Researcher: The target is a MoaD/ThiS family protein from an Alphaproteobacteria bacterium.

Target sequence: MATVRFTSALKRFLAAPPAEVAGATVGEALAAVFEARPALRGYVLDDQGALRRHVAVYIGGEAVRDRVKLSDPIGPEDDIYVFQALTGG

Starting binder sequence: SNLNIEVFPGGDPVPYFEDFRRRVRGMSMEEQMREFREMLKRIIRVSARERGIEISDEEVERLADEHAEDLEPLVRTWARNQ

This is the structural model for those sequences.
Amino acid sequence: MATVRFTSALKRFLAAPPAEVAGATVGEALAAVFEARPALRGYVLDDQGALRRHVAVYIGGEAVRDRVKLSDPIGPEDDIYVFQALTGG
Amino acid sequence: SNLNIEVFPGGDPVPYFEDFRRRVRGMSMEEQMREFREMLKRIIRVSARERGIEISDEEVERLADEHAEDLEPLVRTWARNQ
Repeated sequence: MATVRFTSALKRFLAAPPAEVAGATVGEALAAVFEARPALRGYVLDDQGALRRHVAVYIGGEAVRDRVKLSDPIGPEDDIYVFQALTGG
Repeated sequence: SNLNIEVFPGGDPVPYFEDFRRRVRGMSMEEQMREFREMLKRIIRVSARERGIEISDEEVERLADEHAEDLEPLVRTWARNQ
């Protein structure tokens, strides 16, 4: 299973522990996270299902290429980092 | 709160991270983390200025440290892949 990890800035507002998820694409992995924790979706995706502008996702060390369909492939031992590039309290 | 400011001008951190990866190739992990913090400080100041937001040096340091701590595993991954 792949592991989805969130930054501490997001964790200040919501419980977002590392999540072990199945899926062939980053989009499927995120959907599994949101099924378990629906409140996270709005912080990561816009109303059209694309990554919000201030959100970056890395599969291992490489940025996700398809921010709209999230079709980038993932493997069962990948680390997926979800980074929210906001400042604040 | 009005503190939800996009850290990176344009809102997308990826170009800044890709430039960083090229600039620090070959440095030690300690040096790369130092450079990453310095980059974050510069970017935070630029973002605040572009938005007309006053930000103290102390707050810039605190925010840069918080983001650097969050992203240290990613920086380590980049260093390992060099």

Modeller: All structures and binding outcomes here are computed predictions, not measurements.

Researcher: The first trial changes arginine 21 to alanine, in the binder's first helix. What happens?

Modeller: The modelled interface deteriorates sharply. Arg21 forms a salt bridge with target Glu62 and a hydrogen bond to the backbone of target Gly61. Alanine's methyl group can do neither, and no reliable binding arrangement emerges. The starting design remains the incumbent, the best so far.

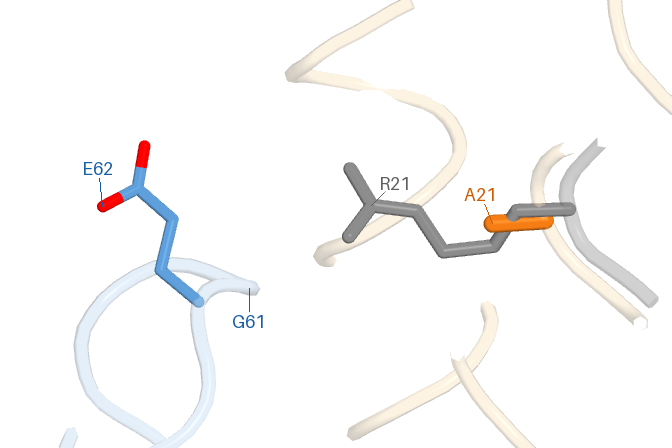
Arginine 21 to alanine near target Gly61 and Glu62, with the old side chain gray, the new one orange and target residues blue. In every panel, a dashed line is a polar contact in that particular model; the discussion ignores those that don't recur across predictions.

Researcher: What about leucine 3 to phenylalanine, in the binder's opening loop?

Modeller: It is predicted to be neutral, so leucine stays. Phe3 lies against target Gly88 and Gly89, and the backbone hydrogen bonding moves from target Thr87 and Gly88 to Gly89. These contacts with the target's tail seem interchangeable.

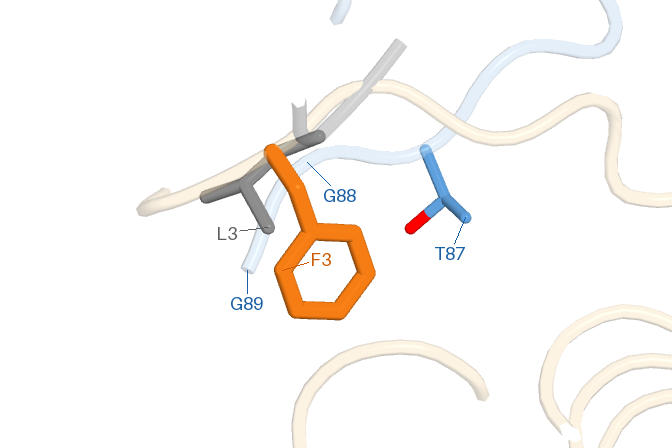
Leucine 3 to phenylalanine beside target Thr87, Gly88 and Gly89.

Researcher: And arginine 21 to histidine?

Modeller: The modelled interaction gets weaker, and the edit is dropped. His21 holds no lasting contact with the target. Shorter and mostly uncharged, it probably cannot replace arginine at target Gly61 and Glu62.

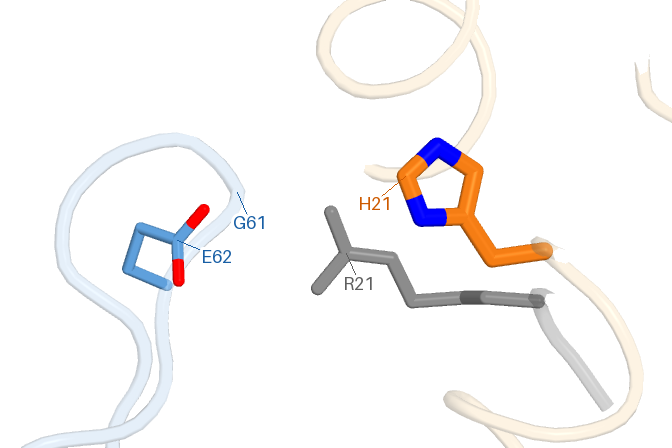
Arginine 21 to histidine, with target Gly61 and Glu62.

Researcher: Next come glycine 11 to valine in the opening loop, arginine 51 to glutamate in the second helix, and histidine 67 to asparagine in the third.

Modeller: The modelled interface improves greatly, and this becomes the incumbent. Asn67 trades histidine's hydrogen bond to the target's Leu86 backbone for bonds to its Thr7 and Ser8, while staying against its Phe83. Before and after, binder position 11 only grazes the target and position 51 has no stable contact. The binder also shifts, loosening the hold of its Ile5 and Val7 on the target's tail and bonding its Glu18 to target Tyr58. No single edit can take the credit.

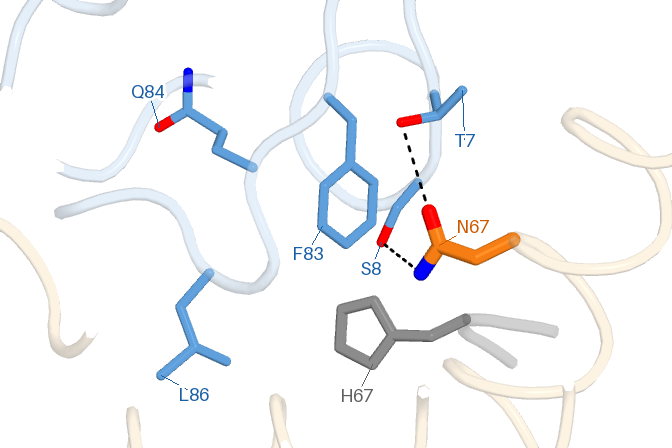
Histidine 67 to asparagine among target Thr7, Ser8, Phe83 and Leu86.

Researcher: How about glutamate 6 to histidine in the opening loop, with leucine 71 to isoleucine in the third helix?

Modeller: That pair is predicted to be strongly deleterious and is discarded. The binder docks differently. Where Glu6 only brushed the target, His6 makes backbone hydrogen bonds with target Val82 and Gln84. Ile71 still meets target Phe83 but loses leucine's contacts with target Thr7 and Tyr81. Either edit could be responsible.

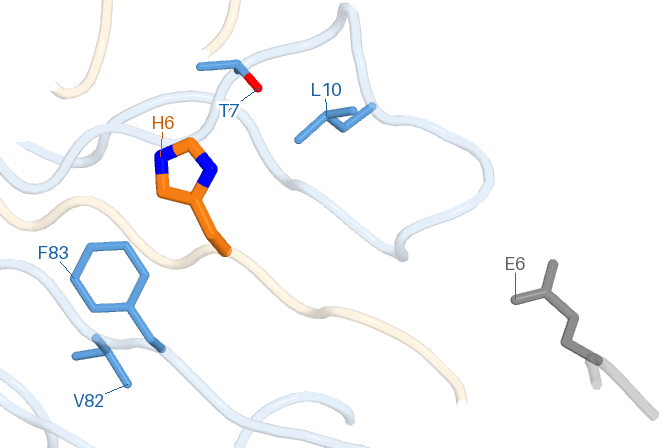
Glutamate 6 to histidine, with the old binder laid onto the new pose, near target Thr7, Leu10, Val82 and Phe83.

Researcher: What follows from valine 11 to threonine, arginine 21 to glutamine and, in the third helix, proline 73 to alanine?

Modeller: The modelled interaction gets much weaker, and the incumbent stands. The binder has no dependable placement. Its Val11 and Pro73 made only glancing contacts, so losing the salt bridge from Arg21 to target Glu62 is a plausible cause, though not isolated here.

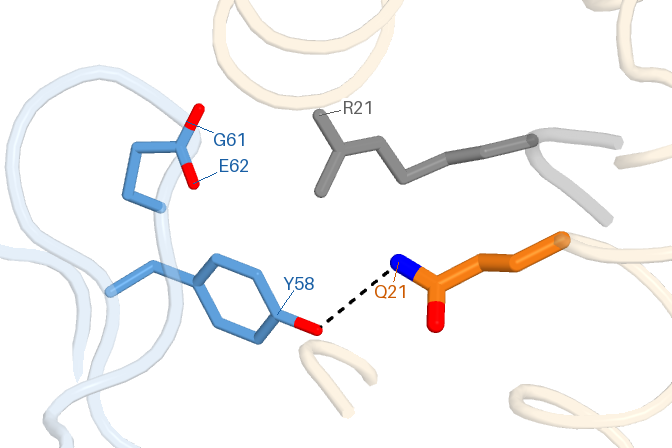
Arginine 21 to glutamine near target Tyr58, Gly61 and Glu62.

Researcher: And proline 13 to glutamate, in the first helix?

Modeller: The modelled interface deteriorates, so proline stays. Pro13 nestles against target His54, Ala56 and Phe83. Of these, glutamate keeps only Phe83, while adding a hydrogen bond to the target's Ala85 backbone. A flexible, charged side chain probably suits this largely nonpolar patch less than a compact ring.

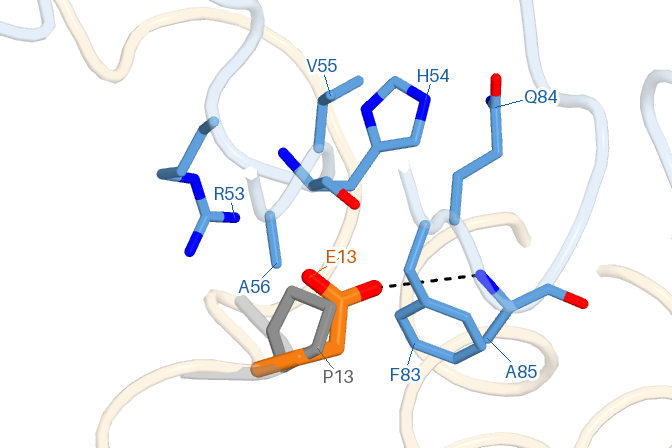
Proline 13 to glutamate among target His54, Ala56, Phe83 and Ala85.

Researcher: What does glycine 10 to tryptophan do in the opening loop?

Modeller: The modelled interaction is essentially unchanged, and the edit is not kept. A backbone hydrogen bond to target Arg53 gives way to packing against that residue, apparently an even exchange.

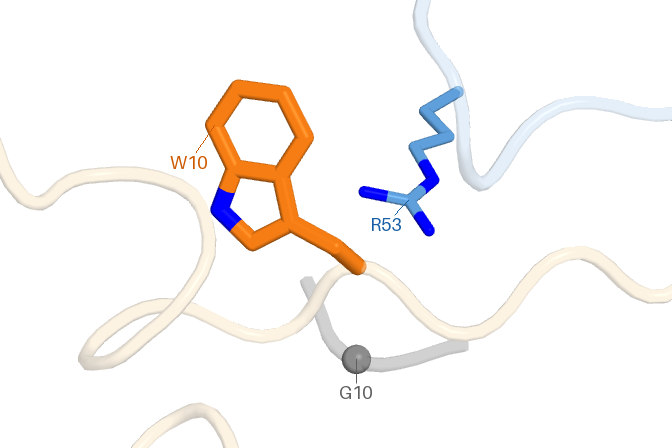
Glycine 10 to tryptophan beside target Arg53, with the old binder laid onto the new pose.

Researcher: Take proline 15 to alanine in the first helix, with glutamate 54 to proline in the loop after the second.

Modeller: Together they are predicted to be beneficial, and both join the incumbent. Neither position steadily touches the target before or after, so their own contacts do not explain it. Binder Ile43 newly rests on target Phe83, perhaps because moving a backbone-restricting proline alters how the helices sit.

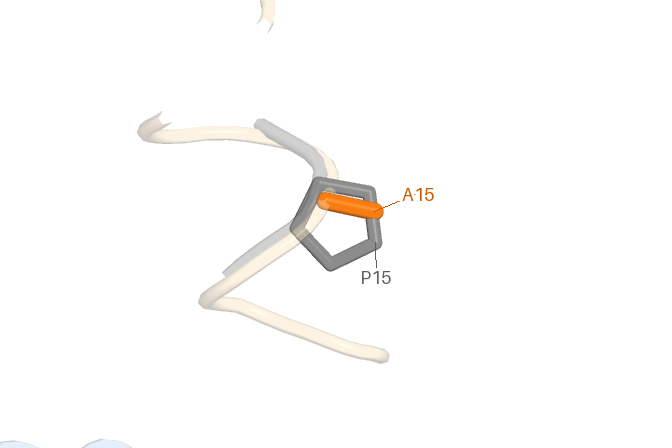
Proline 15 to alanine, with no target residue close enough to be drawn.

Researcher: How does leucine 74 to isoleucine fare, in the third helix?

Modeller: The modelled interaction gets weaker, and leucine is retained. Ile74 keeps the packing against target Tyr58 and Tyr81 and adds target Gly61, so the contacts offer no clear reason. Isoleucine branches nearer the backbone, which may suit the helix less well.

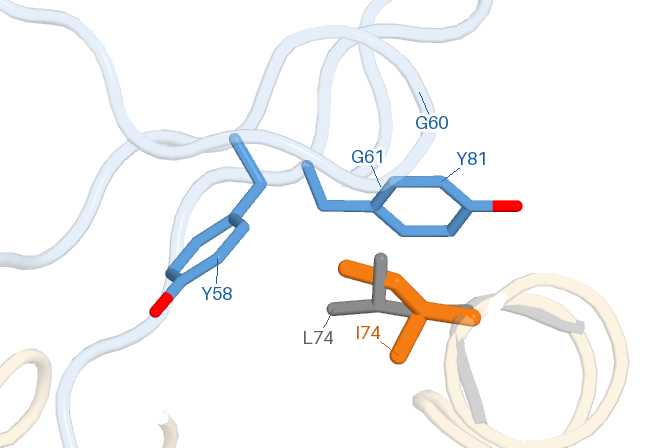
Leucine 74 to isoleucine near target Tyr58, Gly61 and Tyr81.

Researcher: And leucine 63 to aspartate, in the same helix?

Modeller: This is predicted to be neutral, leaving the incumbent in place. Leu63 only skims target Ser8, Arg12 and Leu86, whereas aspartate forms a salt bridge with that arginine. The cost of stripping water from the charges may cancel the gain.

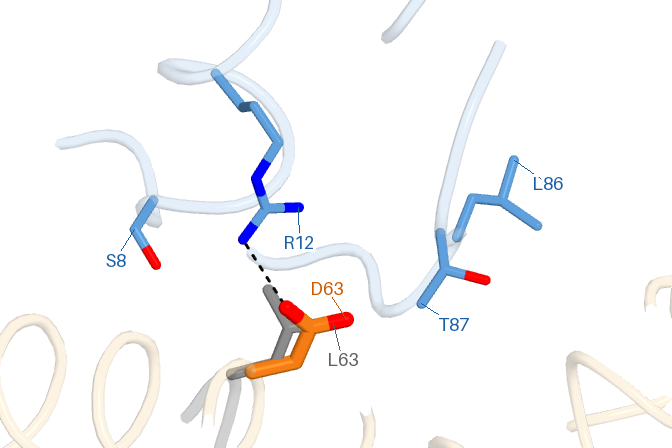
Leucine 63 to aspartate near target Ser8, Arg12 and Leu86.

Researcher: What of arginine 21 to asparagine, plus aspartate 70 to histidine and tryptophan 78 to serine in the third helix?

Modeller: The modelled interface deteriorates badly, with no convincing complex, and none is kept. Besides Arg21, the edits remove Asp70, which pairs with target Lys11, and Trp78, which covers target Tyr58 and bonds to the target's Gly61 backbone. Their separate costs are unknown.

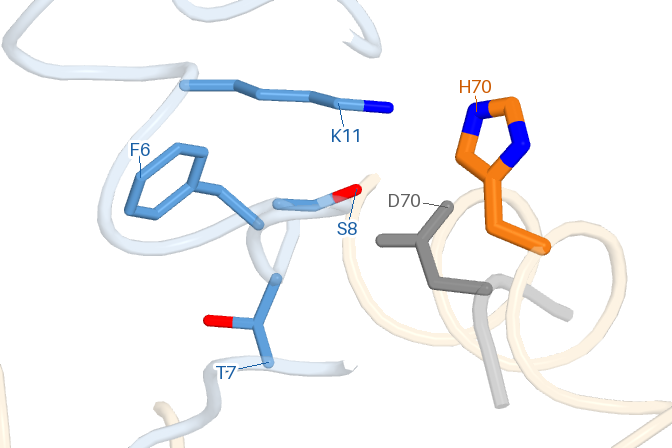
Aspartate 70 to histidine near target Thr7, Ser8 and Lys11.

Researcher: Now phenylalanine 17 to valine, in the first helix?

Modeller: It is predicted to be highly deleterious and is rejected. Phe17 spans target Tyr58 and Phe83, but valine reaches only the tyrosine. Binder Asn67 also loses target Ser8 and Phe83, although new contacts appear elsewhere. The large ring seems necessary to fill this aromatic patch.

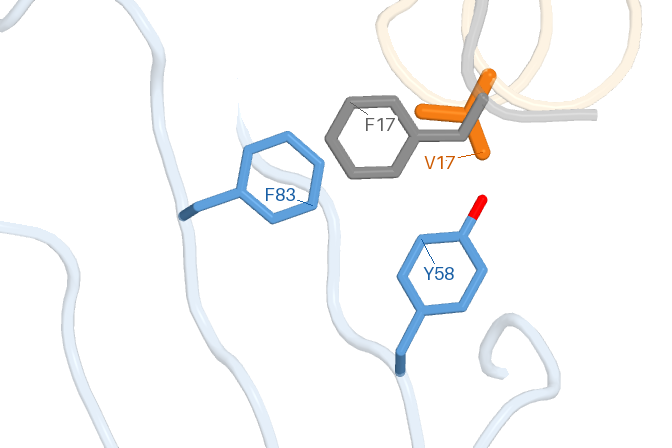
Phenylalanine 17 to valine beside target Tyr58 and Phe83.

Researcher: Another trial combines arginine 21 to asparagine, leucine 40 to isoleucine in the second helix, and glutamate 66 to tyrosine in the third.

Modeller: The modelled interaction gets far weaker, so the incumbent holds. The binder cannot be placed with confidence. Previously its Leu40 touched target Phe83 and its Glu66 formed a salt bridge with target Arg12. Losing Arg21 might suffice, but the other edits may contribute.

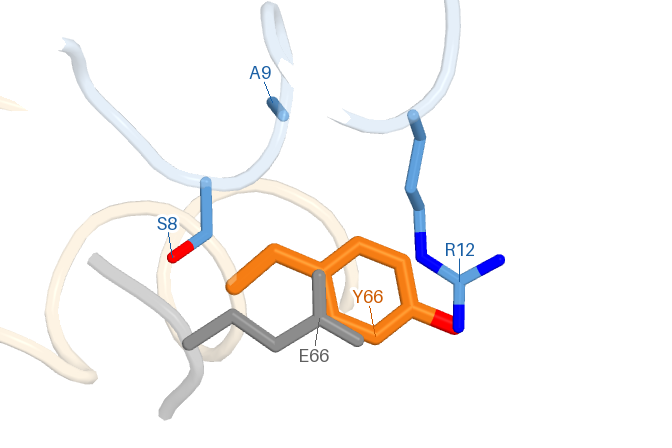
Glutamate 66 to tyrosine near target Ser8, Ala9 and Arg12.

Researcher: What about glycine 10 to tryptophan on the present incumbent?

Modeller: The modelled interface improves, and the edit is carried forward. Gly10 hardly reaches target Arg53 here, while tryptophan's broad ring lies against target Arg53 and His54. Binder Val11 gains target His54 and Ala85, and binder Pro13 gains target Val55, though some packing is lost elsewhere. The same edit was predicted to be neutral before Ala15 and Pro54 arrived, so its value appears to depend on context.

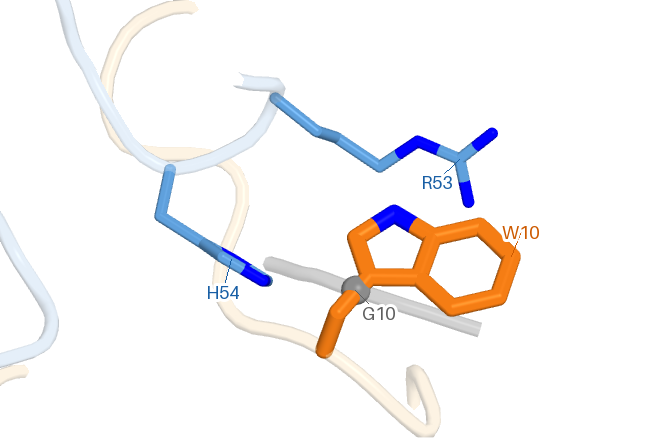
Glycine 10 to tryptophan beside target Arg53 and His54.

Researcher: And asparagine 67 to aspartate, in the third helix?

Modeller: The modelled interface deteriorates severely, so asparagine stays. Asn67 hydrogen-bonds to target Thr7 and the backbone of target Ser8 and Ala9, whereas aspartate bonds only to Ser8. The binder shifts, its Trp10 leaving target His54 and its Pro13 leaving target Phe83. Aspartate has a similar shape, but adds a charge and lacks the amide's hydrogen-bond donor, which probably matters here.

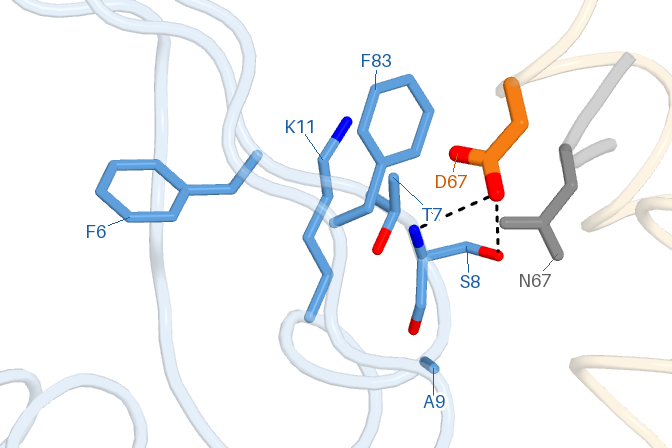
Asparagine 67 to aspartate among target Thr7, Ser8, Ala9 and Phe83.

Researcher: Which design is best overall?

Modeller: The incumbent, whose modelled interaction is much stronger than the starting design's and whose interface is confidently predicted. It carries glycine 10 to tryptophan, glycine 11 to valine, proline 15 to alanine, arginine 51 to glutamate, glutamate 54 to proline and histidine 67 to asparagine.

Final binder sequence: SNLNIEVFPWVDPVAYFEDFRRRVRGMSMEEQMREFREMLKRIIRVSAREEGIPISDEEVERLADENAEDLEPLVRTWARNQ

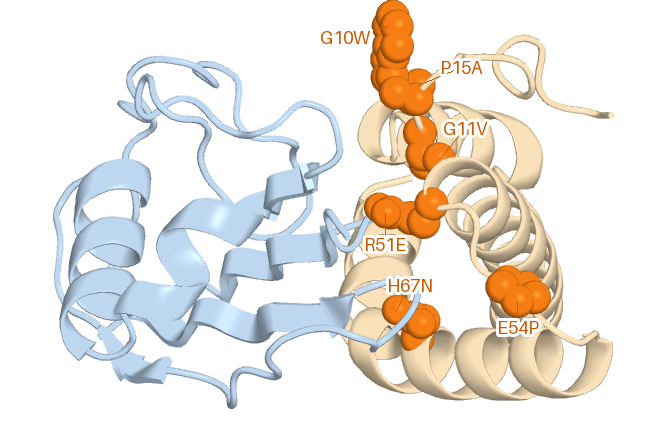
The whole final complex, with the target pale blue, the binder pale orange and side chains that differ from the start as orange spheres.

Researcher: What does this target want from a binder?

Modeller: The predictions favor nonpolar cover for the target's strand residues Ala56, Tyr58, Tyr81 and Phe83. The binder supplies a compact proline at 13, an aromatic ring at 17 and leucine at 74, supported by Leu71 and Trp78, neither changed alone.

Around that patch, they favor specific polar partners: a long, positive arginine at binder position 21 for target Gly61 and Glu62, and a neutral amide at 67 for target Thr7 through Ala9. Binder Asp70 pairs with target Lys11, and tryptophan at 10 can help at target Arg53 and His54, depending on the rest of the binder.

They argue against shortening binder residues 17 or 21, putting an acid at 13 or 67, and using isoleucine at 74. An added contact, even a salt bridge, need not strengthen predicted binding.